# Redesigning a minibinder for a DjlA domain protein

The target was a co-chaperone DjlA N-terminal domain-containing protein from Pseudomonadota.

Target sequence: MYDFIDLTVHNHDLFIYHRNIDHFEKKVSDFFKFFKPDLPQTQTQENINPVEMAATVLMIEMARADFEQDDLENQTIIELLQEYFGINIDDANKLFHQAEKIADDSVSLHEFTRTLHETLDPEAKNEIIEMLWRLALVDDSLDRYEDYLVRKIADLLYVSNSIVLRIKHDLTSN

Starting binder: GKEELRAELRDKQELIRAIASHDFDRYARMIRRLGLEGAEERIAYVRAAFDKFVEDFLRDLRAEYEALM

Folding the sequences together gives this model.
Amino acid sequence: MYDFIDLTVHNHDLFIYHRNIDHFEKKVSDFFKFFKPDLPQTQTQENINPVEMAATVLMIEMARADFEQDDLENQTIIELLQEYFGINIDDANKLFHQAEKIADDSVSLHEFTRTLHETLDPEAKNEIIEMLWRLALVDDSLDRYEDYLVRKIADLLYVSNSIVLRIKHDLTSN
Amino acid sequence: GKEELRAELRDKQELIRAIASHDFDRYARMIRRLGLEGAEERIAYVRAAFDKFVEDFLRDLRAEYEALM
């Protein structure tokens, strides 16, 4: 399941791997800047809890990794919102649908990771990573894109790779 | 070794295609939600350009790996 060999085999590959992927991501960003419509910005609603909204948008992007956002993943997101933020099911559903609209209009996850980074202490950031891993692992099948997304989000939150992997292993080993 | 480089190349190509597919889906969803006239025609045009851009990137990546081998 987890494999210490993956970590050691990838020392050189990890460095080269990040460089080519980072280069591709930059080029894709430049590509879509050229094709973005030149329209006035419509501002999001200012009374939304920014931490809860950011976390929910990130989970929706995880659920969309399968190209189909299905009912199991939606229910899992709503349950995680209730568990980690302590909100009731009606408020979790409202937050989820608000977050779906925001995710549909967003071309980048950086706004949301920046909000979490600037607001949360390290322990709360670890809880965000745990939420993302729990969602990605809900059906015991981890998609390569989901793994990439969790690791990218953790990198943007400045959560060390060792912590990210420990959280993953705790969720799969026990 | 050559086999390790080939495996690494295949892994990167697979991830790049996944990233590309998701990023284009995000663009298409944005265009549709804006309600722009000719949205599907625009999406199809940009799809063709983006697919060429992605294949050009993958071709260049393969060439870099072939030079290492």

All structures and binding effects described here were predicted by computer, and none was measured in a laboratory.

The starting binder served as the reference, the design to beat, and the first mutant gave it M30A, L34K and A49Y. Binder Met30 had touched target Val107, Leu34 target Leu39, and Ala49 target Phe31. The mutant was about level by the score, and the reference stayed. Ala30 barely reached the target, while Lys34 hydrogen-bonded to the backbone of target Asp38 and Tyr49 added target Phe35, so gains and losses may have cancelled.

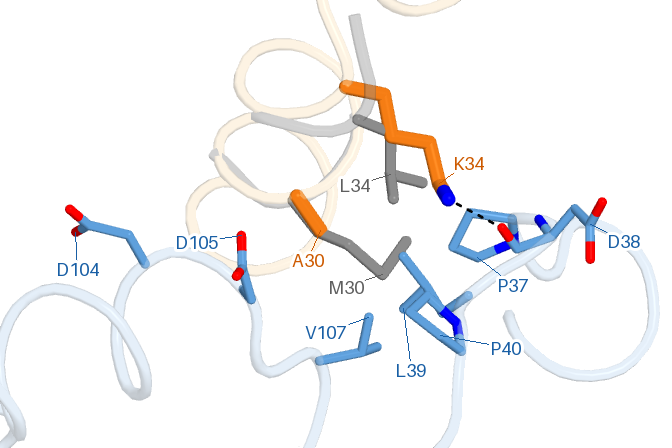
L34K and M30A near target Asp38, Leu39 and Val107, with old side chains gray, new ones orange and target residues blue. These views use one predicted model apiece and draw its polar contacts as dashes; a bond that most other predictions lack is treated as absent in the text.

L34I and V46L changed binder Leu34, beside target Leu39, and Val46, against target Phe31 and Phe35. The calculation had no real preference, so neither was kept. Ile34 added target Pro37 and Leu46 lost target Phe31, apparently an even trade of nonpolar contacts.

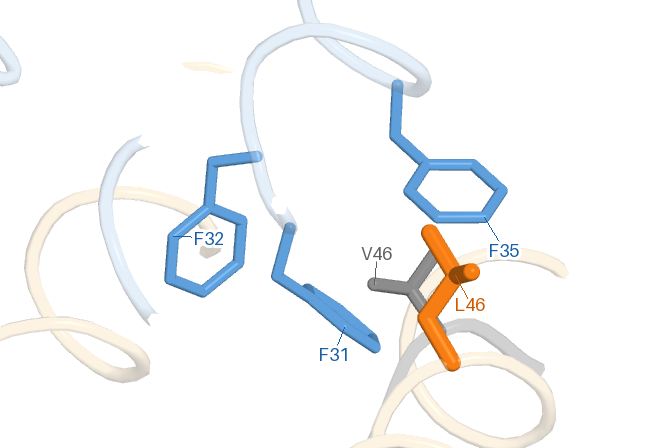
V46L beside target Phe31, Phe32 and Phe35.

Next came I19V, D23F and R26Y. Binder Ile19 had lain against target Phe24 and Tyr148, Asp23 had touched target Val28, and Arg26 had formed a salt bridge with target Glu61. The mutant underperformed in silico and could not be placed reliably on the target. Losing the charge pair or trimming Ile19 might have contributed.

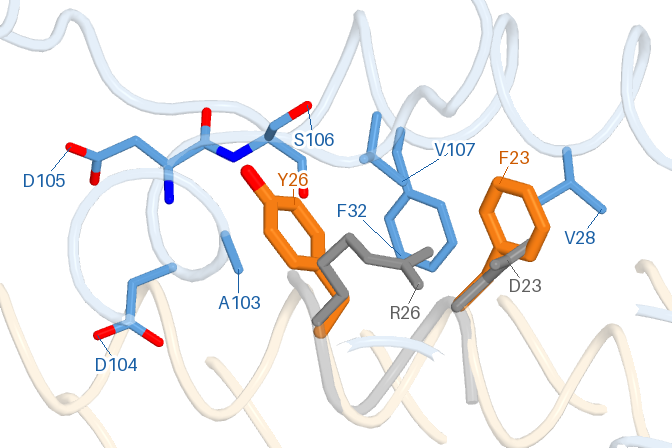
R26Y and D23F with target Val28, Phe32, Ser106 and Val107.

E8I, D11Y and K12I removed three binder charges. Glu8 had sat near the like-charged target Asp13, Asp11 had paired with target Arg144, and Lys12 had hydrogen-bonded to target Ile16 and Asn20. The result was roughly a tie in silico, leaving the reference unchanged. Ile8 met target Asp13, and Tyr11 and Ile12 met target Tyr17, so packing perhaps offset the lost polar bonds.

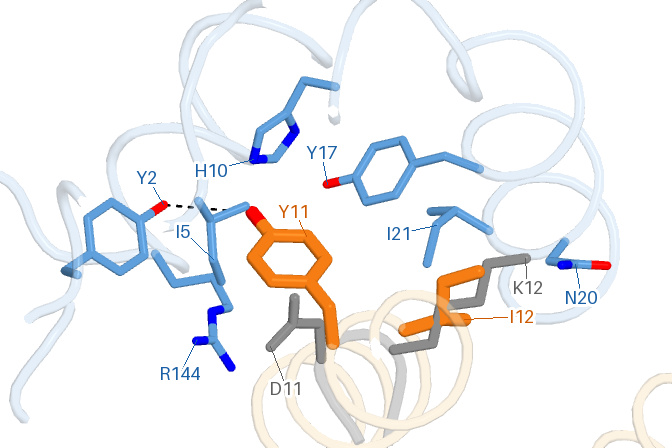
K12I and D11Y near target Tyr17, Asn20 and Arg144.

H22K and F50G replaced binder His22, hydrogen-bonded to the backbone of target Ala65, and Phe50, nestled among target Val28, Phe31 and Phe32. The calculation strongly disfavored the pair, and no dependable complex emerged. Glycine removes the ring and tends to weaken helices, though either replacement could have been responsible.

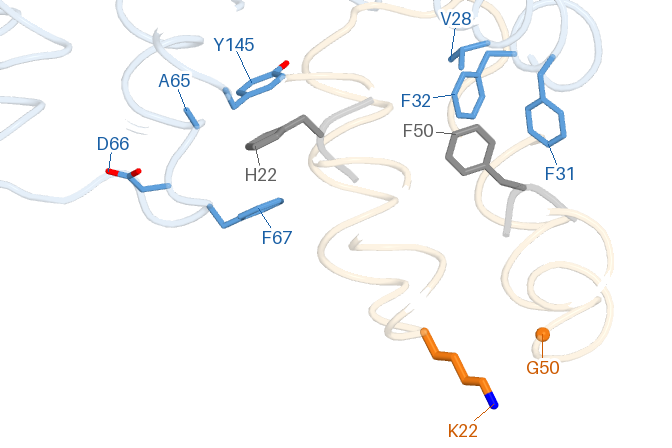
H22K and F50G laid onto the reference pose, near target Phe31, Phe32, Ala65 and Tyr145.

Another mutant combined L15V, L36V and V54I. Binder Leu15 had contacted target Tyr17, Ile21 and Tyr148, with Leu36 on target Pro37 and Val54 on target Phe24. It was inferior by the score, and its position on the target was uncertain. One possibility is that the shorter Val15 could not fill leucine's space.

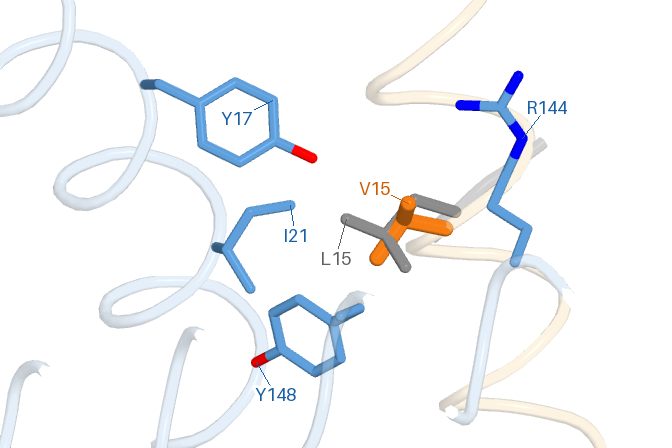
L15V among target Tyr17, Ile21, Arg144 and Tyr148.

S21R, H22F and F53W enlarged binder Ser21 and His22, both against target Phe67, and Phe53, along target Lys27, Val28 and Phe31. This mutant was disfavored by the calculation. With no trustworthy pose to inspect, crowding was only a guess at the cause.

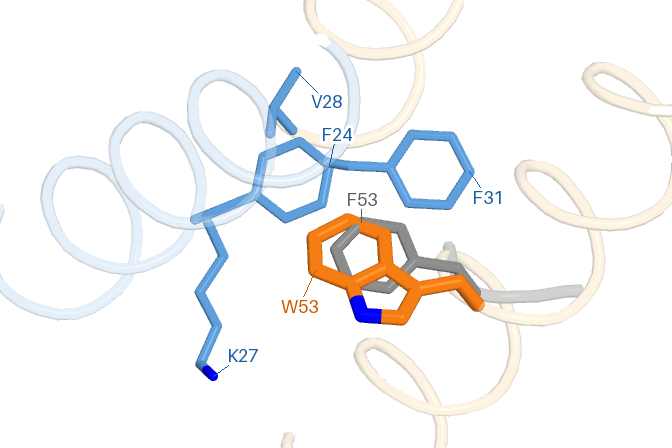
F53W beside target Phe24, Lys27, Val28 and Phe31.

A18L was then tried with M30A and L34K. Binder Ala18 had only grazed target Tyr145, while Met30 and Leu34 had touched target Val107 and Leu39, respectively. The mutant outperformed the reference in silico and took its place. Leu18 packed against target Arg144 and Tyr145, Ala30 made little contact, and Lys34 bonded to the backbone of target Asp38. Since M30A and L34K had brought no gain alongside A49Y, leucine filling spare room was the likeliest explanation, although it was never tested alone.

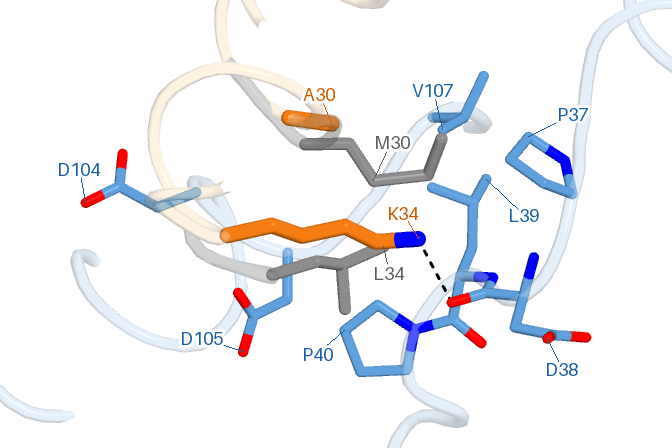
L34K and M30A near target Asp38, Leu39, Pro40 and Val107.

On this reference, E8Q, F24M and D25N altered binder Glu8, barely within reach of target Ile16, binder Phe24, on target Phe32, and Asp25, on target Phe67. The mutant was far inferior by the score. It yielded no reliable pose, so contacts could not explain the drop.

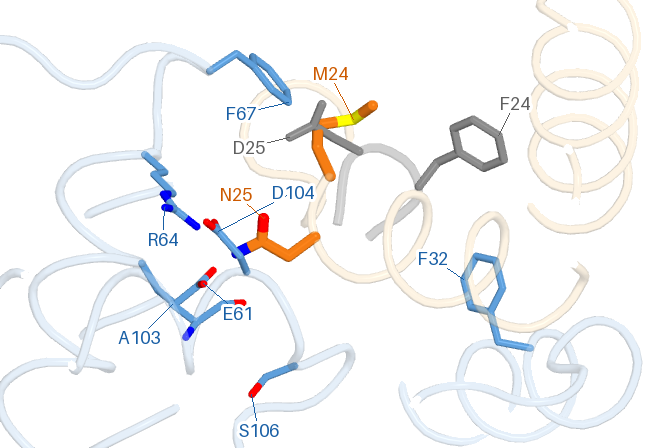
F24M and D25N laid onto the reference pose, near target Phe32, Arg64 and Phe67.

E8Q was also paired with K12A. Binder Glu8 had brushed target Ile16, and Lys12 had hydrogen-bonded to that residue's backbone and to target Asn20. The calculation favored this mutant, which became the reference. Gln8 touched target Leu14, and Ala12 rested on target Tyr17. The binder's second helix gained contacts too: Glu64 bonded to target Asn20, Tyr65 bonded to the backbone of target Tyr17, and Leu68 met target Ile16. Together, the replacements may have let that helix settle closer.

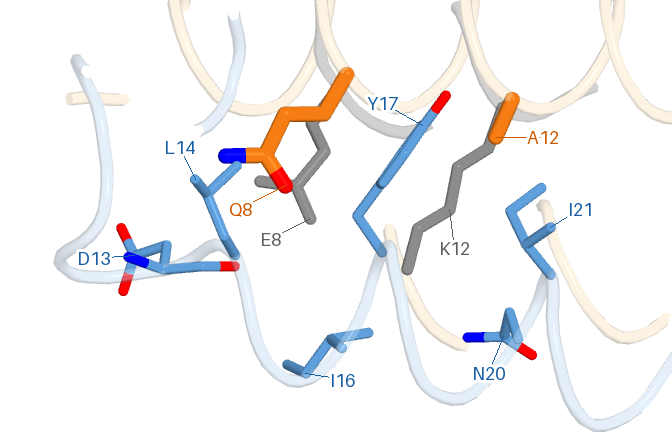
K12A and E8Q with target Leu14, Ile16, Tyr17 and Asn20.

L15Y, Y27F and A30I followed. Binder Leu15 had packed against target Ile21, Arg144 and Tyr148, Tyr27 against target Phe32 and Phe35, and Ala30 against target Asp105. The mutant underperformed badly in silico. Tyr15 and Phe27 kept those partners and Ile30 shifted to target Ser106 and Val107, but binder Ser21, Arg26 and Tyr65 lost contacts. The added bulk may have nudged the binder out of place.

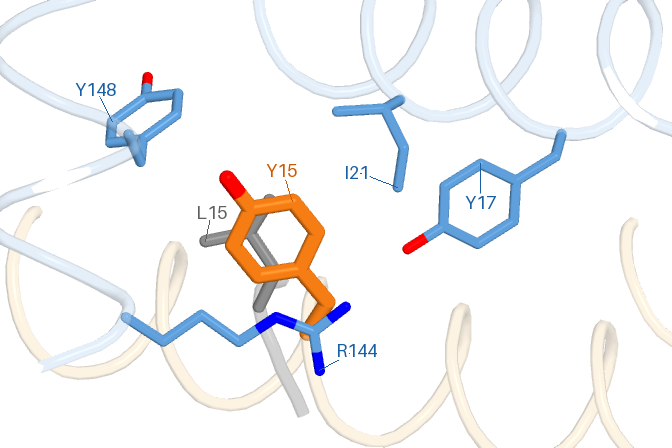
L15Y among target Tyr17, Ile21, Arg144 and Tyr148.

I16M, I19F and A49V changed binder Ile16 and Ile19, which shared target Phe24, and Ala49, on target Phe31. The calculation heavily disfavored them. Met16 and Val49 gained neighbors, but Phe19 left target Phe24 for target Glu25 and Tyr145, and binder Asp23 came near the like-charged target Glu25. The new ring possibly disturbed an already snug fit.

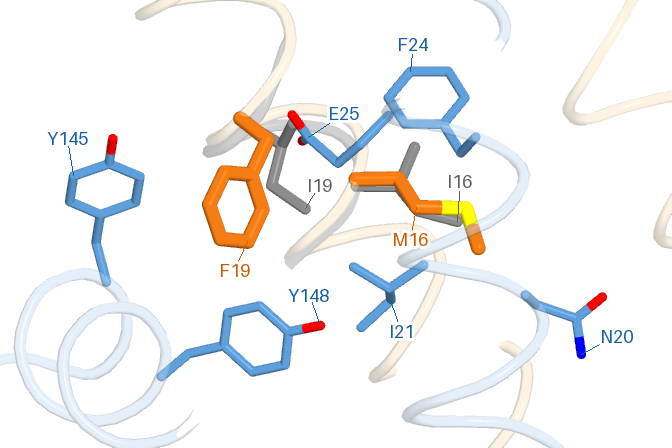
I19F and I16M near target Ile21, Phe24, Glu25 and Tyr148.

L15S and F57H put polar groups at binder Leu15, against target Ile21, Arg144 and Tyr148, and Phe57, against target His23, Phe24 and Lys27. By the score, this mutant was far inferior. Ser15 hydrogen-bonded to target Tyr17 and Arg144, and His57 to target Asn20 and Lys27. Such bonds must compete with water, and probably did not repay the lost nonpolar packing.

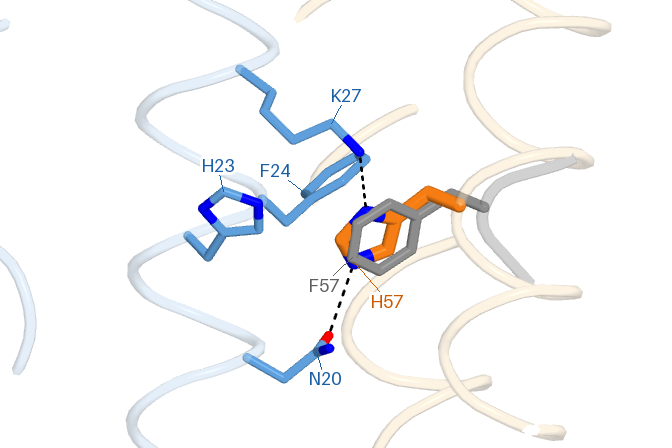
F57H with target Asn20, His23, Phe24 and Lys27.

A30V and Y65R replaced binder Ala30, next to target Asp105, and Tyr65, which had engaged target Ile16 and Tyr17. The pair underperformed in silico. Val30 added target Ser106 and Val107, while Arg65 bonded to target Asn20 but sat near the positive target Arg19. Repulsion, along with contacts lost by binder Glu64 and Leu68, was a plausible cause.

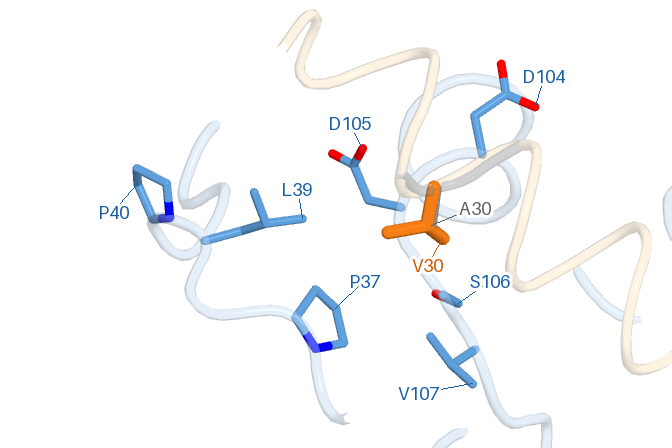
A30V near target Asp105, Ser106 and Val107.

D23S, F24M and V46N came together. Binder Asp23 had touched target Val28, binder Phe24 target Phe32, and Val46 target Phe31 and Phe35. The mutant was superior by the score and became the reference. Ser23 and Met24 both lay against target Phe32, while Asn46 made only glancing contact. Trading a charge for a small neutral group beside a nonpolar patch may have helped, but no single replacement could be credited.

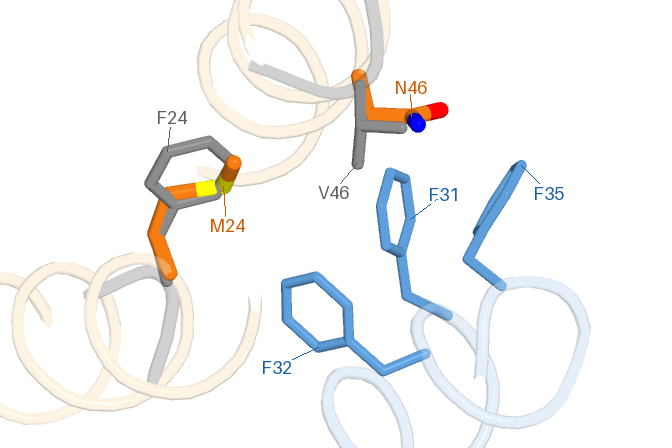
V46N and F24M beside target Phe31, Phe32 and Phe35.

H22Y, A30Y and L68Y introduced three tyrosines. Binder His22 had sat among target Ala65, Phe67 and Tyr145, Ala30 had skimmed target Asp104, Asp105 and Val107, and Leu68 had touched target Ile16. The mutant was strongly disfavored by the calculation. Tyr22 kept histidine's partners and hydrogen bond, Tyr30 met target Phe35 and Val107, and Tyr68 added target His12. Binder Gln8 and Asp11 lost some packing, but the contacts did not explain so large a drop.

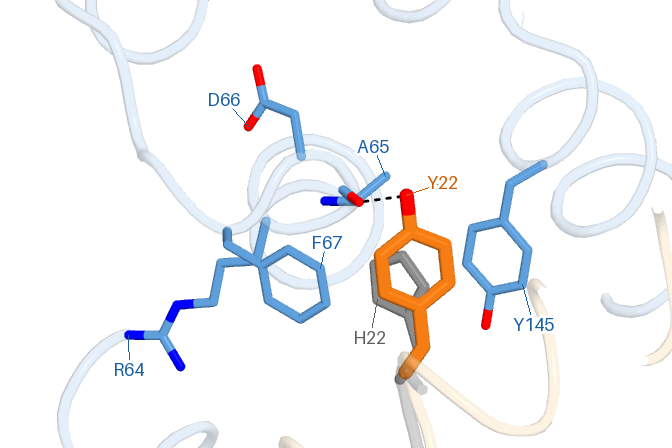
H22Y among target Ala65, Phe67 and Tyr145.

E14A and H22F changed binder Glu14, which had scarcely reached target Arg144, and His22, bonded to the backbone of target Ala65. In silico, the mutant underperformed by a wide margin. Ala14 had no steady partner, and Phe22 kept the packing without the bond. Because tyrosine had retained that bond in another disfavored mutant, histidine's size and polarity may both have mattered, though E14A could have contributed.

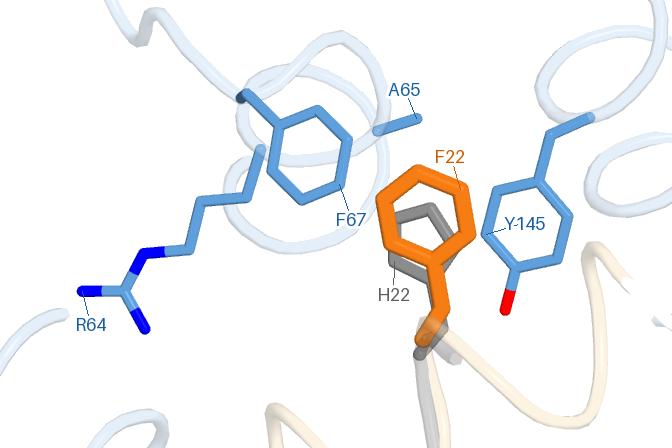
H22F among target Arg64, Ala65, Phe67 and Tyr145.

K34A and Y65V shortened binder Lys34, by then only brushing target Pro37 and Asp38, and Tyr65, which had packed against target Ile16 and bonded to the backbone of target Tyr17. The mutant proved far inferior by the score. Ala34 grazed target Leu39, and Val65 had no lasting contact. Losing the tyrosine's interactions seemed the likelier cause.

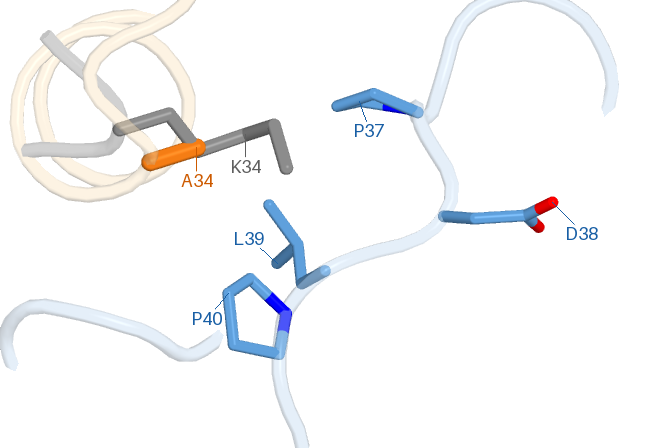
K34A near target Pro37, Asp38, Leu39 and Pro40.

The best design overall carried E8Q, K12A, A18L, D23S, F24M, M30A, L34K and V46N. It far outperformed the starting binder in silico, and its interface was predicted with confidence.

Final binder: GKEELRAQLRDAQELIRLIASHSMDRYARAIRRKGLEGAEERIAYNRAAFDKFVEDFLRDLRAEYEALM

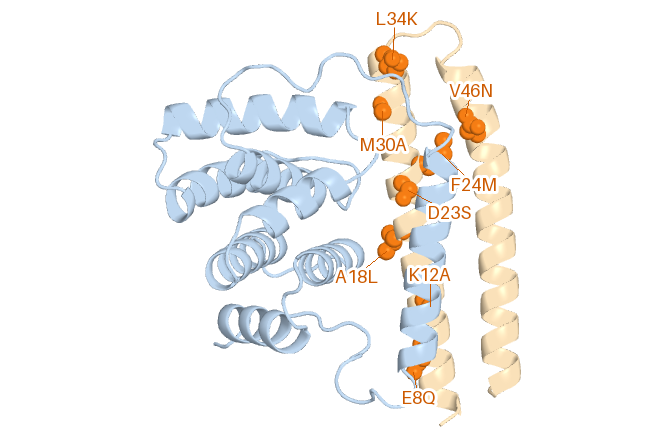
The final complex, with the target pale blue, the binder pale orange and side chains that differ from the start as orange spheres.

For this target, the predictions favored a closely fitted nonpolar core. Binder Leu15, Ile16 and Ile19 covered target Ile21, Phe24 and Tyr148, with Leu18 extending the patch to target Arg144 and Tyr145. The rings of binder Tyr27, Phe50, Phe53 and Phe57 lined the target from His23 to Phe35. Around that core, the favored designs held specific polar links: binder His22 and Tyr65 to the target backbone, Arg26 to target Glu61, and Arg33 to target Asp105. The best also had small, neutral side chains at binder positions 12, 23 and 30.

Replacements always came in groups, so the warnings are tentative. The predictions argued against exchanging binder His22 or Tyr65, resizing Leu15 or Ile19, giving up the phenylalanines at 50, 53 and 57, and placing a beta-branched or aromatic side chain at position 30.